Interviewer: What is the target, and where does the binder sit?

Designer: It is an acyl-CoA thioesterase from an unclassified Bacillota bacterium. The binder, a nanobody, lies across helical surfaces and a strand near the N-terminus. All structures here are computed, as is every verdict on whether binding rises, falls or holds; nothing is measured.

Interviewer: The target sequence is MREITGVHRLRVRYNEADSMGVTYYANYLNWFTLGRTELLRDLGLPYAQLERAGLLLPVLEVHCRYLAPTAYDDPIRIETTLANLSRTRMGFRYRVYLETGPERLAAEGSTEHAFVDRHLRPIDVKKHFPAVWQRLSELVGS

The starting nanobody is QVQLVESGGGLVQAGGSLRLSCAASGSSVSDNAFGWYRQAPGKQRELVAAIGVKGQTLYADSVKGRFTLSRDNAKNTVYLQMNSLKPEDTAVYYCNVFSIYDYWGQGTQVTVSS

In silico complex, binder last:
Amino acid sequence: MREITGVHRLRVRYNEADSMGVTYYANYLNWFTLGRTELLRDLGLPYAQLERAGLLLPVLEVHCRYLAPTAYDDPIRIETTLANLSRTRMGFRYRVYLETGPERLAAEGSTEHAFVDRHLRPIDVKKHFPAVWQRLSELVGS
Amino acid sequence: QVQLVESGGGLVQAGGSLRLSCAASGSSVSDNAFGWYRQAPGKQRELVAAIGVKGQTLYADSVKGRFTLSRDNAKNTVYLQMNSLKPEDTAVYYCNVFSIYDYWGQGTQVTVSS
């Protein structure tokens, strides 16, 4: 097993829920983004540093499957995994757990990203950012 | 500018233990991810163990249960405790800080005799 999984915990905030206190579906995508950015930071590749160096990671695709509702003030664990990597793309998988007693899988999903420069042109990351390529390729399960 | 200095290598009998140290300057061990790599003669350099900013660790399958990675923020140093050493662990061991730039130490030789 060589996959890296980042873990981030939060409680569902008041502004993330509807008038009945149930999490509005779009906020799961914000949780995916939080998990991804924190995973990259934990790996020594914070998104701000990549962006300053001219390596941008726009989202190409998002998938989310909603399995159980969550509500205001629920304790949430977000697990983010670097799932795939190529010279021009990378993908993440997400699992969102509700931790009220026995844990329950509340949502799961994925995102796919391109490697692009500041002009949004595709980049071969192995060629232009070889240290980034080495780190990511070692952690995705080589 | 980042500098990494490995130490603690040497000759040890199979089954023995060594603790490698990686002293960092120009980079904080509490704010960065680090990895230990090794390179045996005629082989490619391989990741042996890594520690993330939040303390999550990863080990190569060949060393799981025998090697333990830790860090000491006060000494700005990363450690690799190597137990139950085997002749197959013989290599030059390198410390590396994970970043968009490559910063490597000069390495420390570990030799495990049968």
């Amino acid at each position: 097993m060589r996959e890296i999984t980042g873990v981030h915990r939060l409680r569902v905030r008041y502004n993330e829920a509807d008038s009945m206190g149930v999490t509005y579906y779009a906020n799961y995508l914000n949780w995916f983004t939080l998990g991804r950015t924190e995973l990259l930071r934990d790996l020594g590749l914070p998104y701000a540093q990549l962006e300053r160096a001219g390596l941008l990671l726009p989202v190409l695709e998002v998938h989310c499957r909603y399995l159980a509702p969550t509500a205001y003030d629920d304790p949430i664990r977000i697990e983010t995994t670097l799932a795939n990597l190529s010279r021009t793309r990378m993908g993440f998988r997400y699992r969102v757990y509700l931790e009220t007693g026995p844990e329950r899988l509340a949502a799961e999903g994925s995102t796919e990203h391109a490697f692009v420069d500041r002009h949004l042109r595709p980049i071969d990351v192995k060629k232009h950012f070889p240290a980034v390529w080495q780190r990511l390729s070692e952690l995705v399960g080589s | 500018q980042v500098q990494l200095v490995e130490s603690g290598g040497g000759l040890v009998q199979a089954g023995g233990s060594l603790r490698l140290s990686c002293a960092a300057s120009g980079s904080s061990v509490s704010d960065n991810a680090f990895g230990w790599y090794r390179q045996a003669p005629g082989k490619q350099r391989e990741l042996v163990a890594a520690i993330g900013v939040k303390g999550q660790t990863l080990y190569a399958d060949s060393v799981k249960g025998r090697f333990t990675l830790s860090r000491d923020n006060a000494k700005n140093t990363v450690y690799l405790q190597m137990n139950s050493l085997k002749p197959e662990d013989t290599a030059v061991y390198y410390c590396n800080v994970f970043s968009i730039y490559d910063y490597w130490g000069q390495g420390t030789q570990v030799t495990v005799s049968s």

Numbering runs sequentially along each chain, with no antibody scheme. What touches what?

Designer: The binder's CDR2 meets target Ile4, Glu38 and Asp42, and its CDR1 meets target Leu43. CDR3 reaches target Gln49, Val132 and Arg135, while the framework contacts target Arg135 and Glu138.

Interviewer: The first mutant is Ile100Val, in CDR3, where isoleucine rests against target Gln49 and Val132. Is it an improvement or a regression?

Designer: A predicted improvement, so it becomes the working design. Valine keeps those contacts, adds target Leu50 and Ala53, and forms a backbone hydrogen bond to Gln49. The shorter side chain probably lets the loop settle closer.

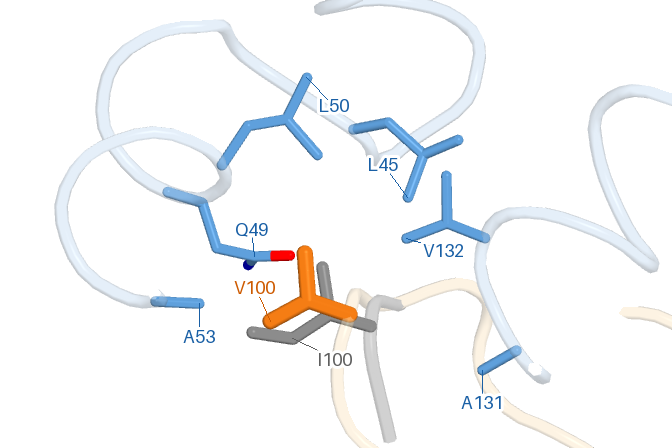
Ile100Val beside target Gln49, Leu50, Ala53 and Val132, with the old side chain gray, the new one orange and target residues blue. The close-ups each come from a single predicted structure, whose polar contacts are dashed; a bond that most other predictions lack is treated as absent in the text.

Interviewer: Lys54 in CDR2 lies against target Asp42 and hydrogen-bonds to it through the backbone. Is Lys54Pro likely to hurt?

Designer: Yes, badly, by prediction. The mutant has no reliable docked position. Proline lacks an amide hydrogen and restricts the backbone, either of which could disrupt the pairing with Asp42.

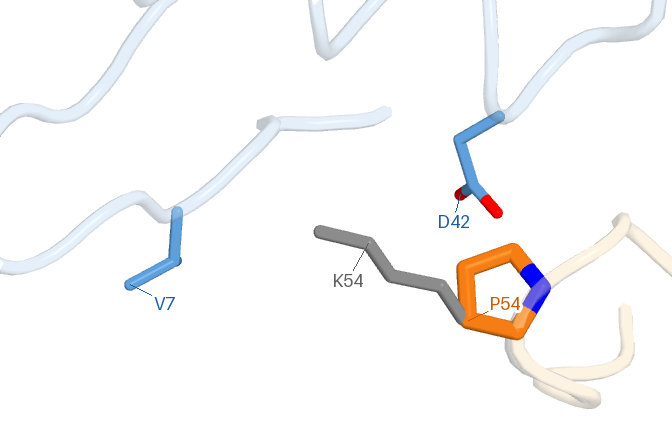
Lys54Pro, laid onto the earlier design's pose, near target Val7 and Asp42.

Interviewer: Gly52 in CDR2 only grazes target Asp42. What happens with Gly52Leu?

Designer: Predicted binding improves greatly, and we keep it. Leucine reaches target Ile4, Asp42 and Leu43, apparently filling a largely hydrophobic space that glycine leaves empty. The binder's Phe98 also gains contact with Leu43, while its Ala33 loses it.

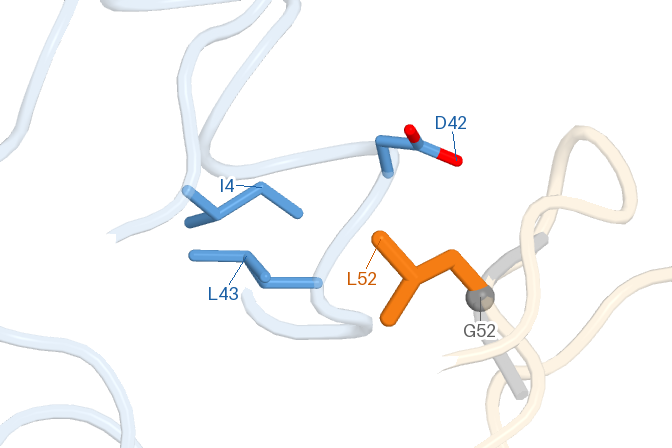
Gly52Leu with target Ile4, Asp42 and Leu43.

Interviewer: Phe98 in CDR3 now leans on target Leu43 and Arg135. Is binding diminished by Phe98Arg?

Designer: Yes, it is predicted to fall. Arginine forms a salt bridge with target Glu138, but gives up Leu43 and puts positive charge beside Arg135. Those costs seem to outweigh the bridge.

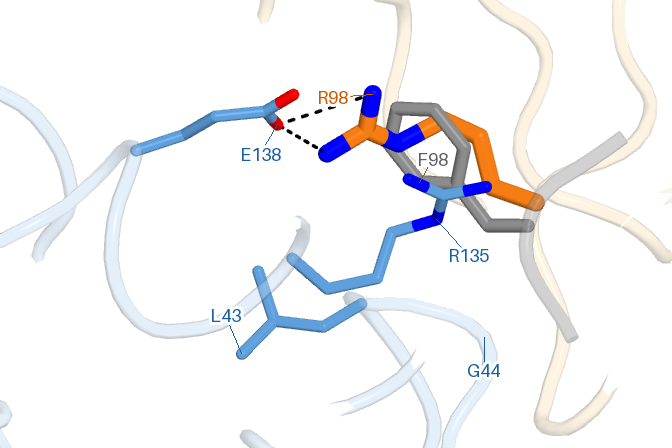
Phe98Arg among target Leu43, Arg135 and Glu138.

Interviewer: Val53 and Lys54 hold target Asp42 through backbone hydrogen bonds, and Phe98 covers target Leu43 and Arg135. Is Val53Arg/Lys54Ala/Phe98Gln a step forward or back?

Designer: A long step back in the predictions, with no dependable binding arrangement. Disturbing CDR2 while removing an aromatic ring may be too much, but no single substitution can be blamed.

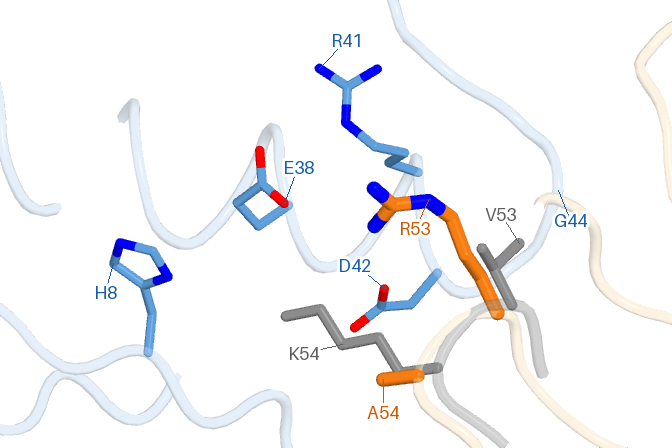
Val53Arg and Lys54Ala near target Glu38, Arg41 and Asp42.

Interviewer: Leu52 contacts target Ile4, Asp42 and Leu43. Tyr59 in CDR2 has no steady partner, and Tyr101 in CDR3 brushes target Ala53 and Ala131. Would Leu52Glu/Tyr59Asp/Tyr101Asp hurt?

Designer: Yes, predicted binding drops sharply, and again the docking is uncertain. Glutamate would put negative charge beside Asp42 in a greasy spot, a plausible cause, though the aspartates may contribute.

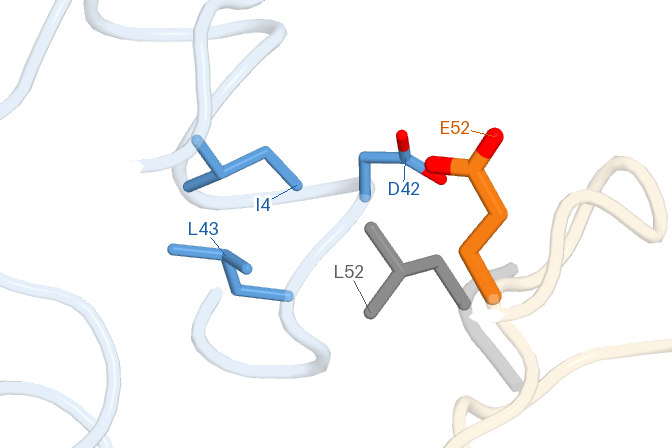
Leu52Glu, laid onto the earlier design's pose, with target Ile4, Asp42 and Leu43.

Interviewer: What if we change only that lightly touching Tyr101, with Tyr101Arg?

Designer: Predicted binding is roughly unchanged, so tyrosine stays. Arginine just skims target Ala131, suggesting a peripheral position.

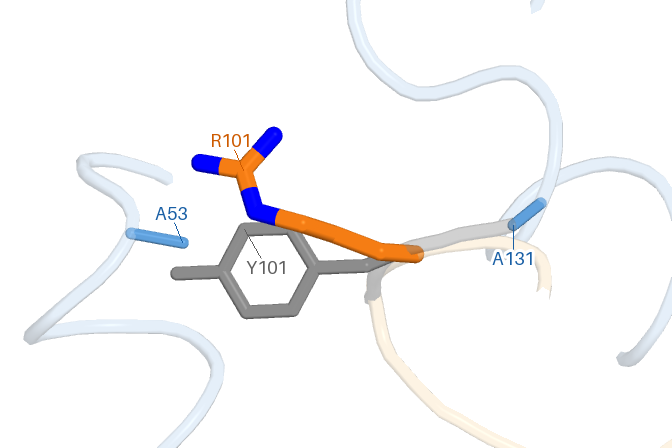
Tyr101Arg near target Ala53 and Ala131.

Interviewer: Gln56 in CDR2 makes glancing contact with target Ile4. Does Gln56Arg diminish binding?

Designer: No, it is predicted to enhance it, and joins the working design. Arginine hydrogen-bonds to the backbone of target Thr5, probably helped by its longer reach. The binder's Lys54 also regains a salt bridge with target Glu38 that it has in the starting design.

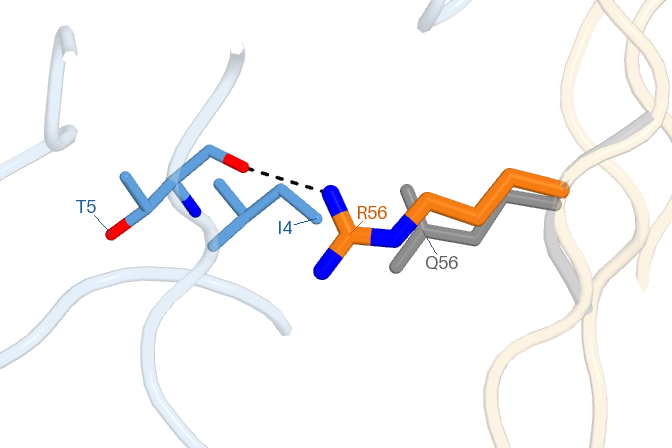
Gln56Arg beside target Ile4 and Thr5.

Interviewer: So Lys54 engages target Glu38 and Asp42, Tyr59 grazes target Met1, and Phe98 meets target Leu43 and Arg135. Is Lys54Ser/Tyr59Arg/Phe98Trp an improvement or a regression?

Designer: A predicted improvement, and all three carry forward. Serine gives up the salt bridge but keeps the backbone bond to Asp42 and adds a side-chain one. Tryptophan extends to target Leu139, while Arg59 remains marginal. The binder's Tyr37 loses contacts with target Arg135 and Glu138. The broader ring and new hydrogen bond could both help, but the credit cannot be divided.

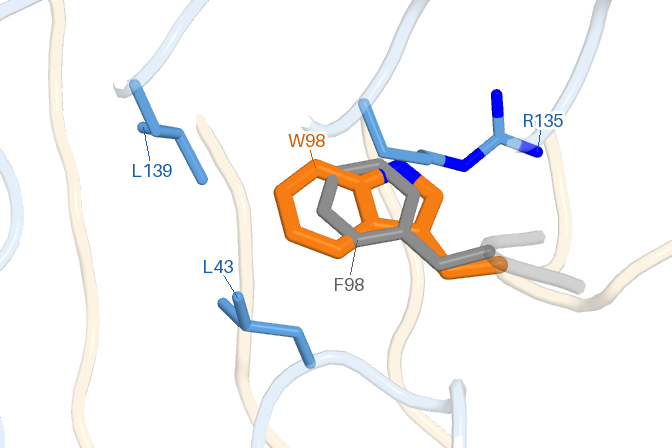
Phe98Trp against target Leu43, Arg135 and Leu139.

Interviewer: Ser99 in CDR3 lightly touches target Gly44, Leu45, Gln49, Ala131 and Arg135. Is Ser99Val likely to hurt?

Designer: No, the modelled interaction stays about the same, and we keep serine. Valine makes a backbone hydrogen bond to Arg135 while the binder's Asn96 loses its bond to that residue, perhaps an even trade.

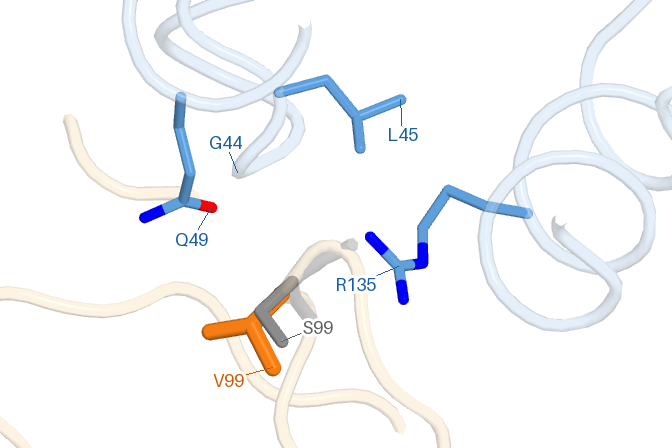
Ser99Val near target Gly44, Leu45, Gln49 and Arg135.

Interviewer: Arg59 and Ser99 make only faint contacts, while Val100 sits against target Gln49, Leu50, Ala53 and Phe129. What happens with Arg59Phe/Ser99Thr/Val100Tyr?

Designer: Little changes in predicted binding, so none is adopted. Phe59 and Thr99 remain marginal. Tyrosine keeps Gln49 and Ala53 but loses Leu50, Phe129 and the backbone bond to Gln49. The contacts don't explain why that costs so little.

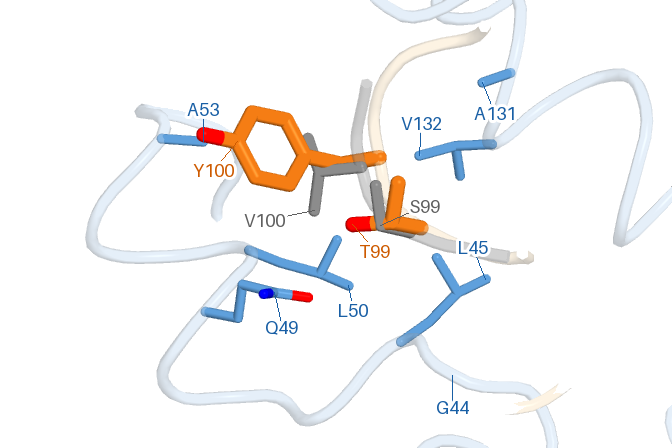
Val100Tyr and Ser99Thr near target Leu45, Gln49, Leu50 and Ala53.

Interviewer: Val53 lies against target Asp42, bonded backbone to backbone. Is binding diminished by Val53Ile?

Designer: No, it is predicted to hold level, and valine stays. Isoleucine, also beta-branched, preserves the Asp42 contacts, although the binder's Val100 loses its bond to target Gln49.

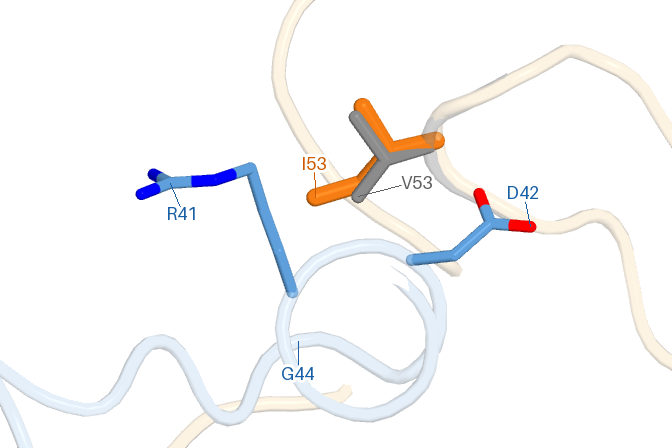
Val53Ile beside target Arg41, Asp42 and Gly44.

Interviewer: Leu52 currently nestles against target Asp42 and Leu43. Is Leu52Trp better or worse?

Designer: Far worse, by prediction. Tryptophan keeps both and adds target Ile4 and Leu39, so lost contact is not the explanation. The ring may be too bulky for the nanobody to seat properly.

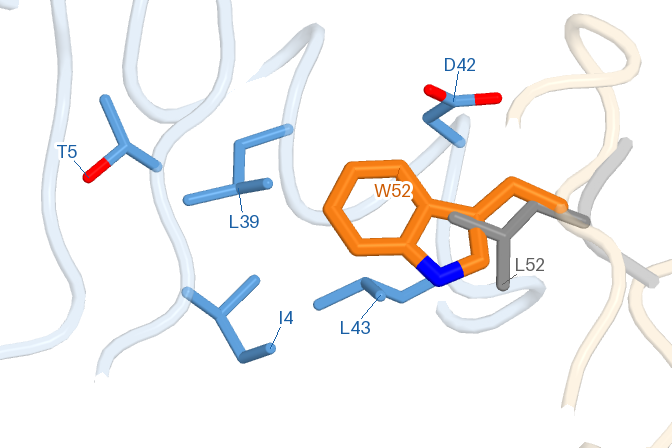
Leu52Trp among target Ile4, Leu39, Asp42 and Leu43.

Interviewer: Val53 holds target Asp42, Leu58 in CDR2 touches target Ile4, and Ser99 skims the surface around target Gly44. Would Val53Leu/Leu58Ser/Ser99Ala hurt?

Designer: Yes, a large loss is predicted. Leu53 keeps Asp42 and adds target Arg41, Ser58 touches target Met1 and Ile4, and Ala99 stays marginal. Elsewhere, the binder's Leu52, Trp98 and Val100 lose target Leu43, Leu139 and the Gln49 bond, respectively. The interface seems to shift, though which substitution drives that is unclear.

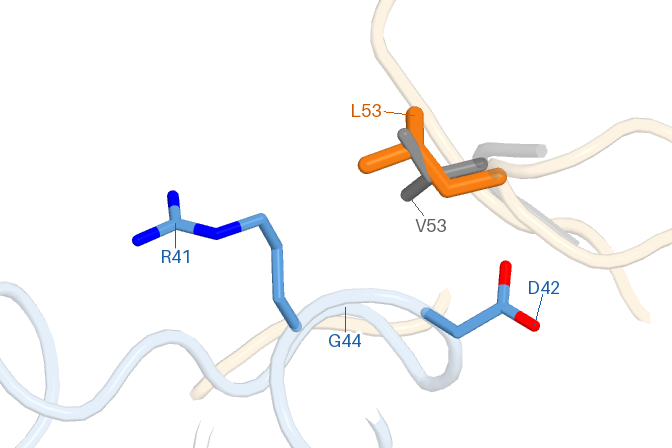
Val53Leu near target Arg41, Asp42 and Gly44.

Interviewer: Ala33 in CDR1 just brushes target Asp42, Leu43 and Gly44. What happens with Ala33Met?

Designer: Predicted binding gets much weaker. Methionine contacts Leu43, but the binder's Trp98 no longer does, so the longer side chain probably crowds out a more useful partner.

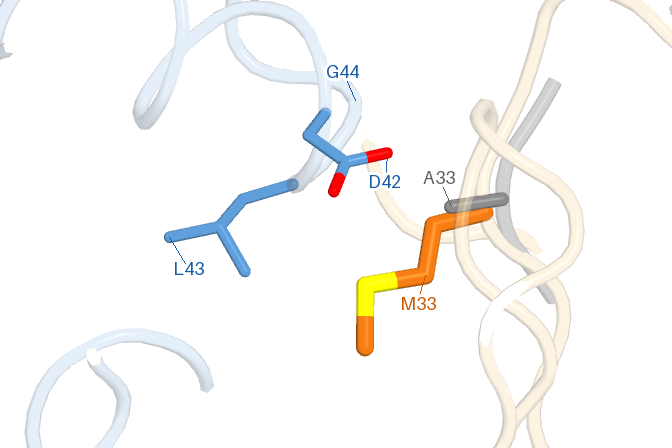
Ala33Met beside target Asp42, Leu43 and Gly44.

Interviewer: Back to Leu52, against target Asp42 and Leu43. Does Leu52Tyr diminish binding?

Designer: Yes, greatly, in the prediction. Tyrosine keeps both and reaches target Ile4, which the binder's Leu58 loses. Together with tryptophan, this suggests a space that fits leucine but not a large ring.

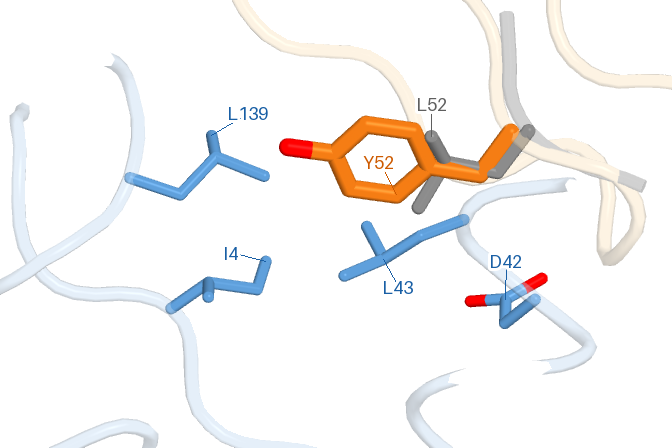
Leu52Tyr with target Ile4, Asp42, Leu43 and Leu139.

Interviewer: Arg59 has only slight contact with target Met1. Is Arg59Leu an improvement or a regression?

Designer: Neither; it is predicted to perform on par, and arginine stays. Leucine also just grazes Met1, so charge here seems to matter little.

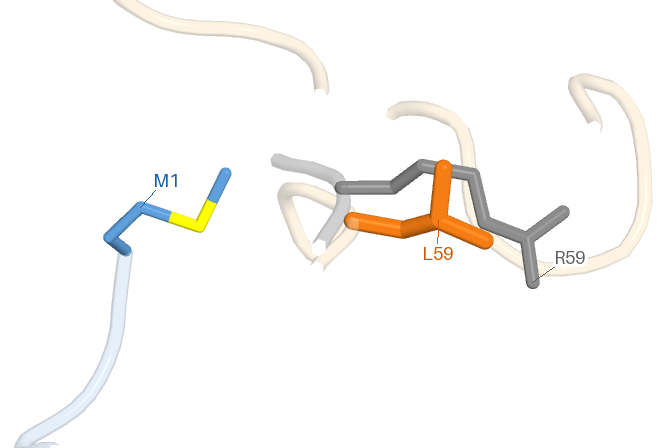
Arg59Leu near target Met1.

Interviewer: Ser54 hydrogen-bonds to target Asp42, Leu58 touches target Ile4, and Asn96 in CDR3 hydrogen-bonds to target Arg135. Is Ser54Arg/Leu58Met/Asn96Phe likely to hurt?

Designer: Yes, predicted binding falls steeply. Arg54 forms a salt bridge with Asp42 and bonds to the backbone of target Val7. However, Met58 trades Ile4 for target Met1 and Leu139, Phe96 finds no steady partner, and the binder's Val100 loses its bond to target Gln49. The losses may outweigh the gains, but their effects cannot be separated.

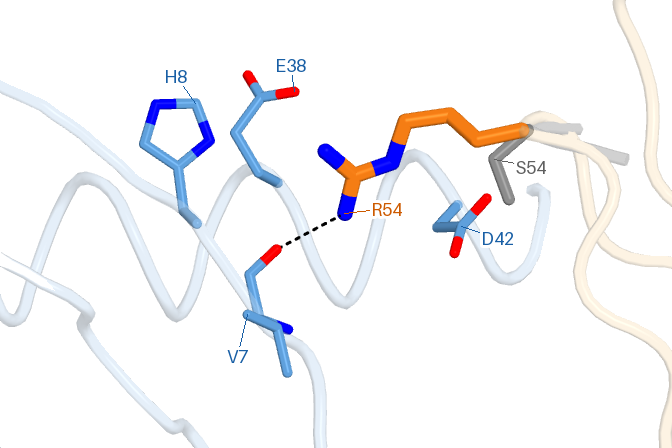
Ser54Arg near target Val7, Glu38 and Asp42.

Interviewer: Which design comes out best overall?

Designer: The one carrying Gly52Leu/Lys54Ser/Gln56Arg/Tyr59Arg/Phe98Trp/Ile100Val. It is predicted to bind far better than the start, with a confidently modelled interface. Its sequence is QVQLVESGGGLVQAGGSLRLSCAASGSSVSDNAFGWYRQAPGKQRELVAAILVSGRTLRADSVKGRFTLSRDNAKNTVYLQMNSLKPEDTAVYYCNVWSVYDYWGQGTQVTVSS

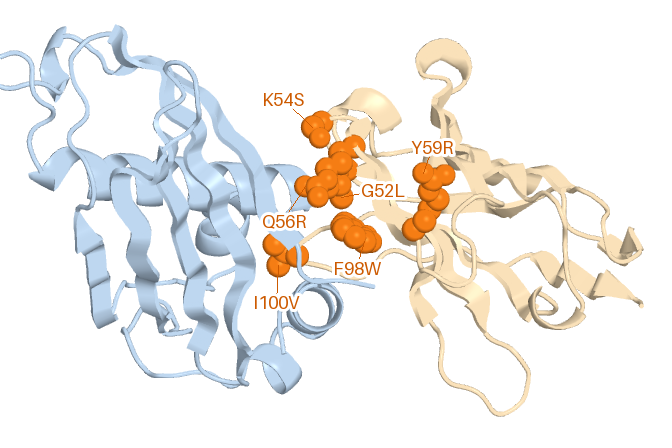
The final complex, with the target pale blue, the binder pale orange and side chains that differ from the start as orange spheres.

Interviewer: What does this target want from a binder?

Designer: The predictions favor a close fit around target Asp42 and Leu43. That means leucine at binder position 52, valine or isoleucine at 53, and a residue at 54 that can keep the backbone bond to Asp42, such as serine. Arginine at 56 reaches the target's Thr5 backbone, with Leu58 covering target Ile4.

In CDR3, they favor an aromatic residue at 98 spanning target Leu43 and Arg135, and valine over isoleucine at 100 beside target Gln49. Asn96 supplies a hydrogen bond to Arg135. Binder positions 59, 99 and 101 look more tolerant.

They disfavor large rings at 52, proline at 54, arginine at 98 and a long side chain at 33. Acid at 52 is also suspect, though it appears only alongside other substitutions.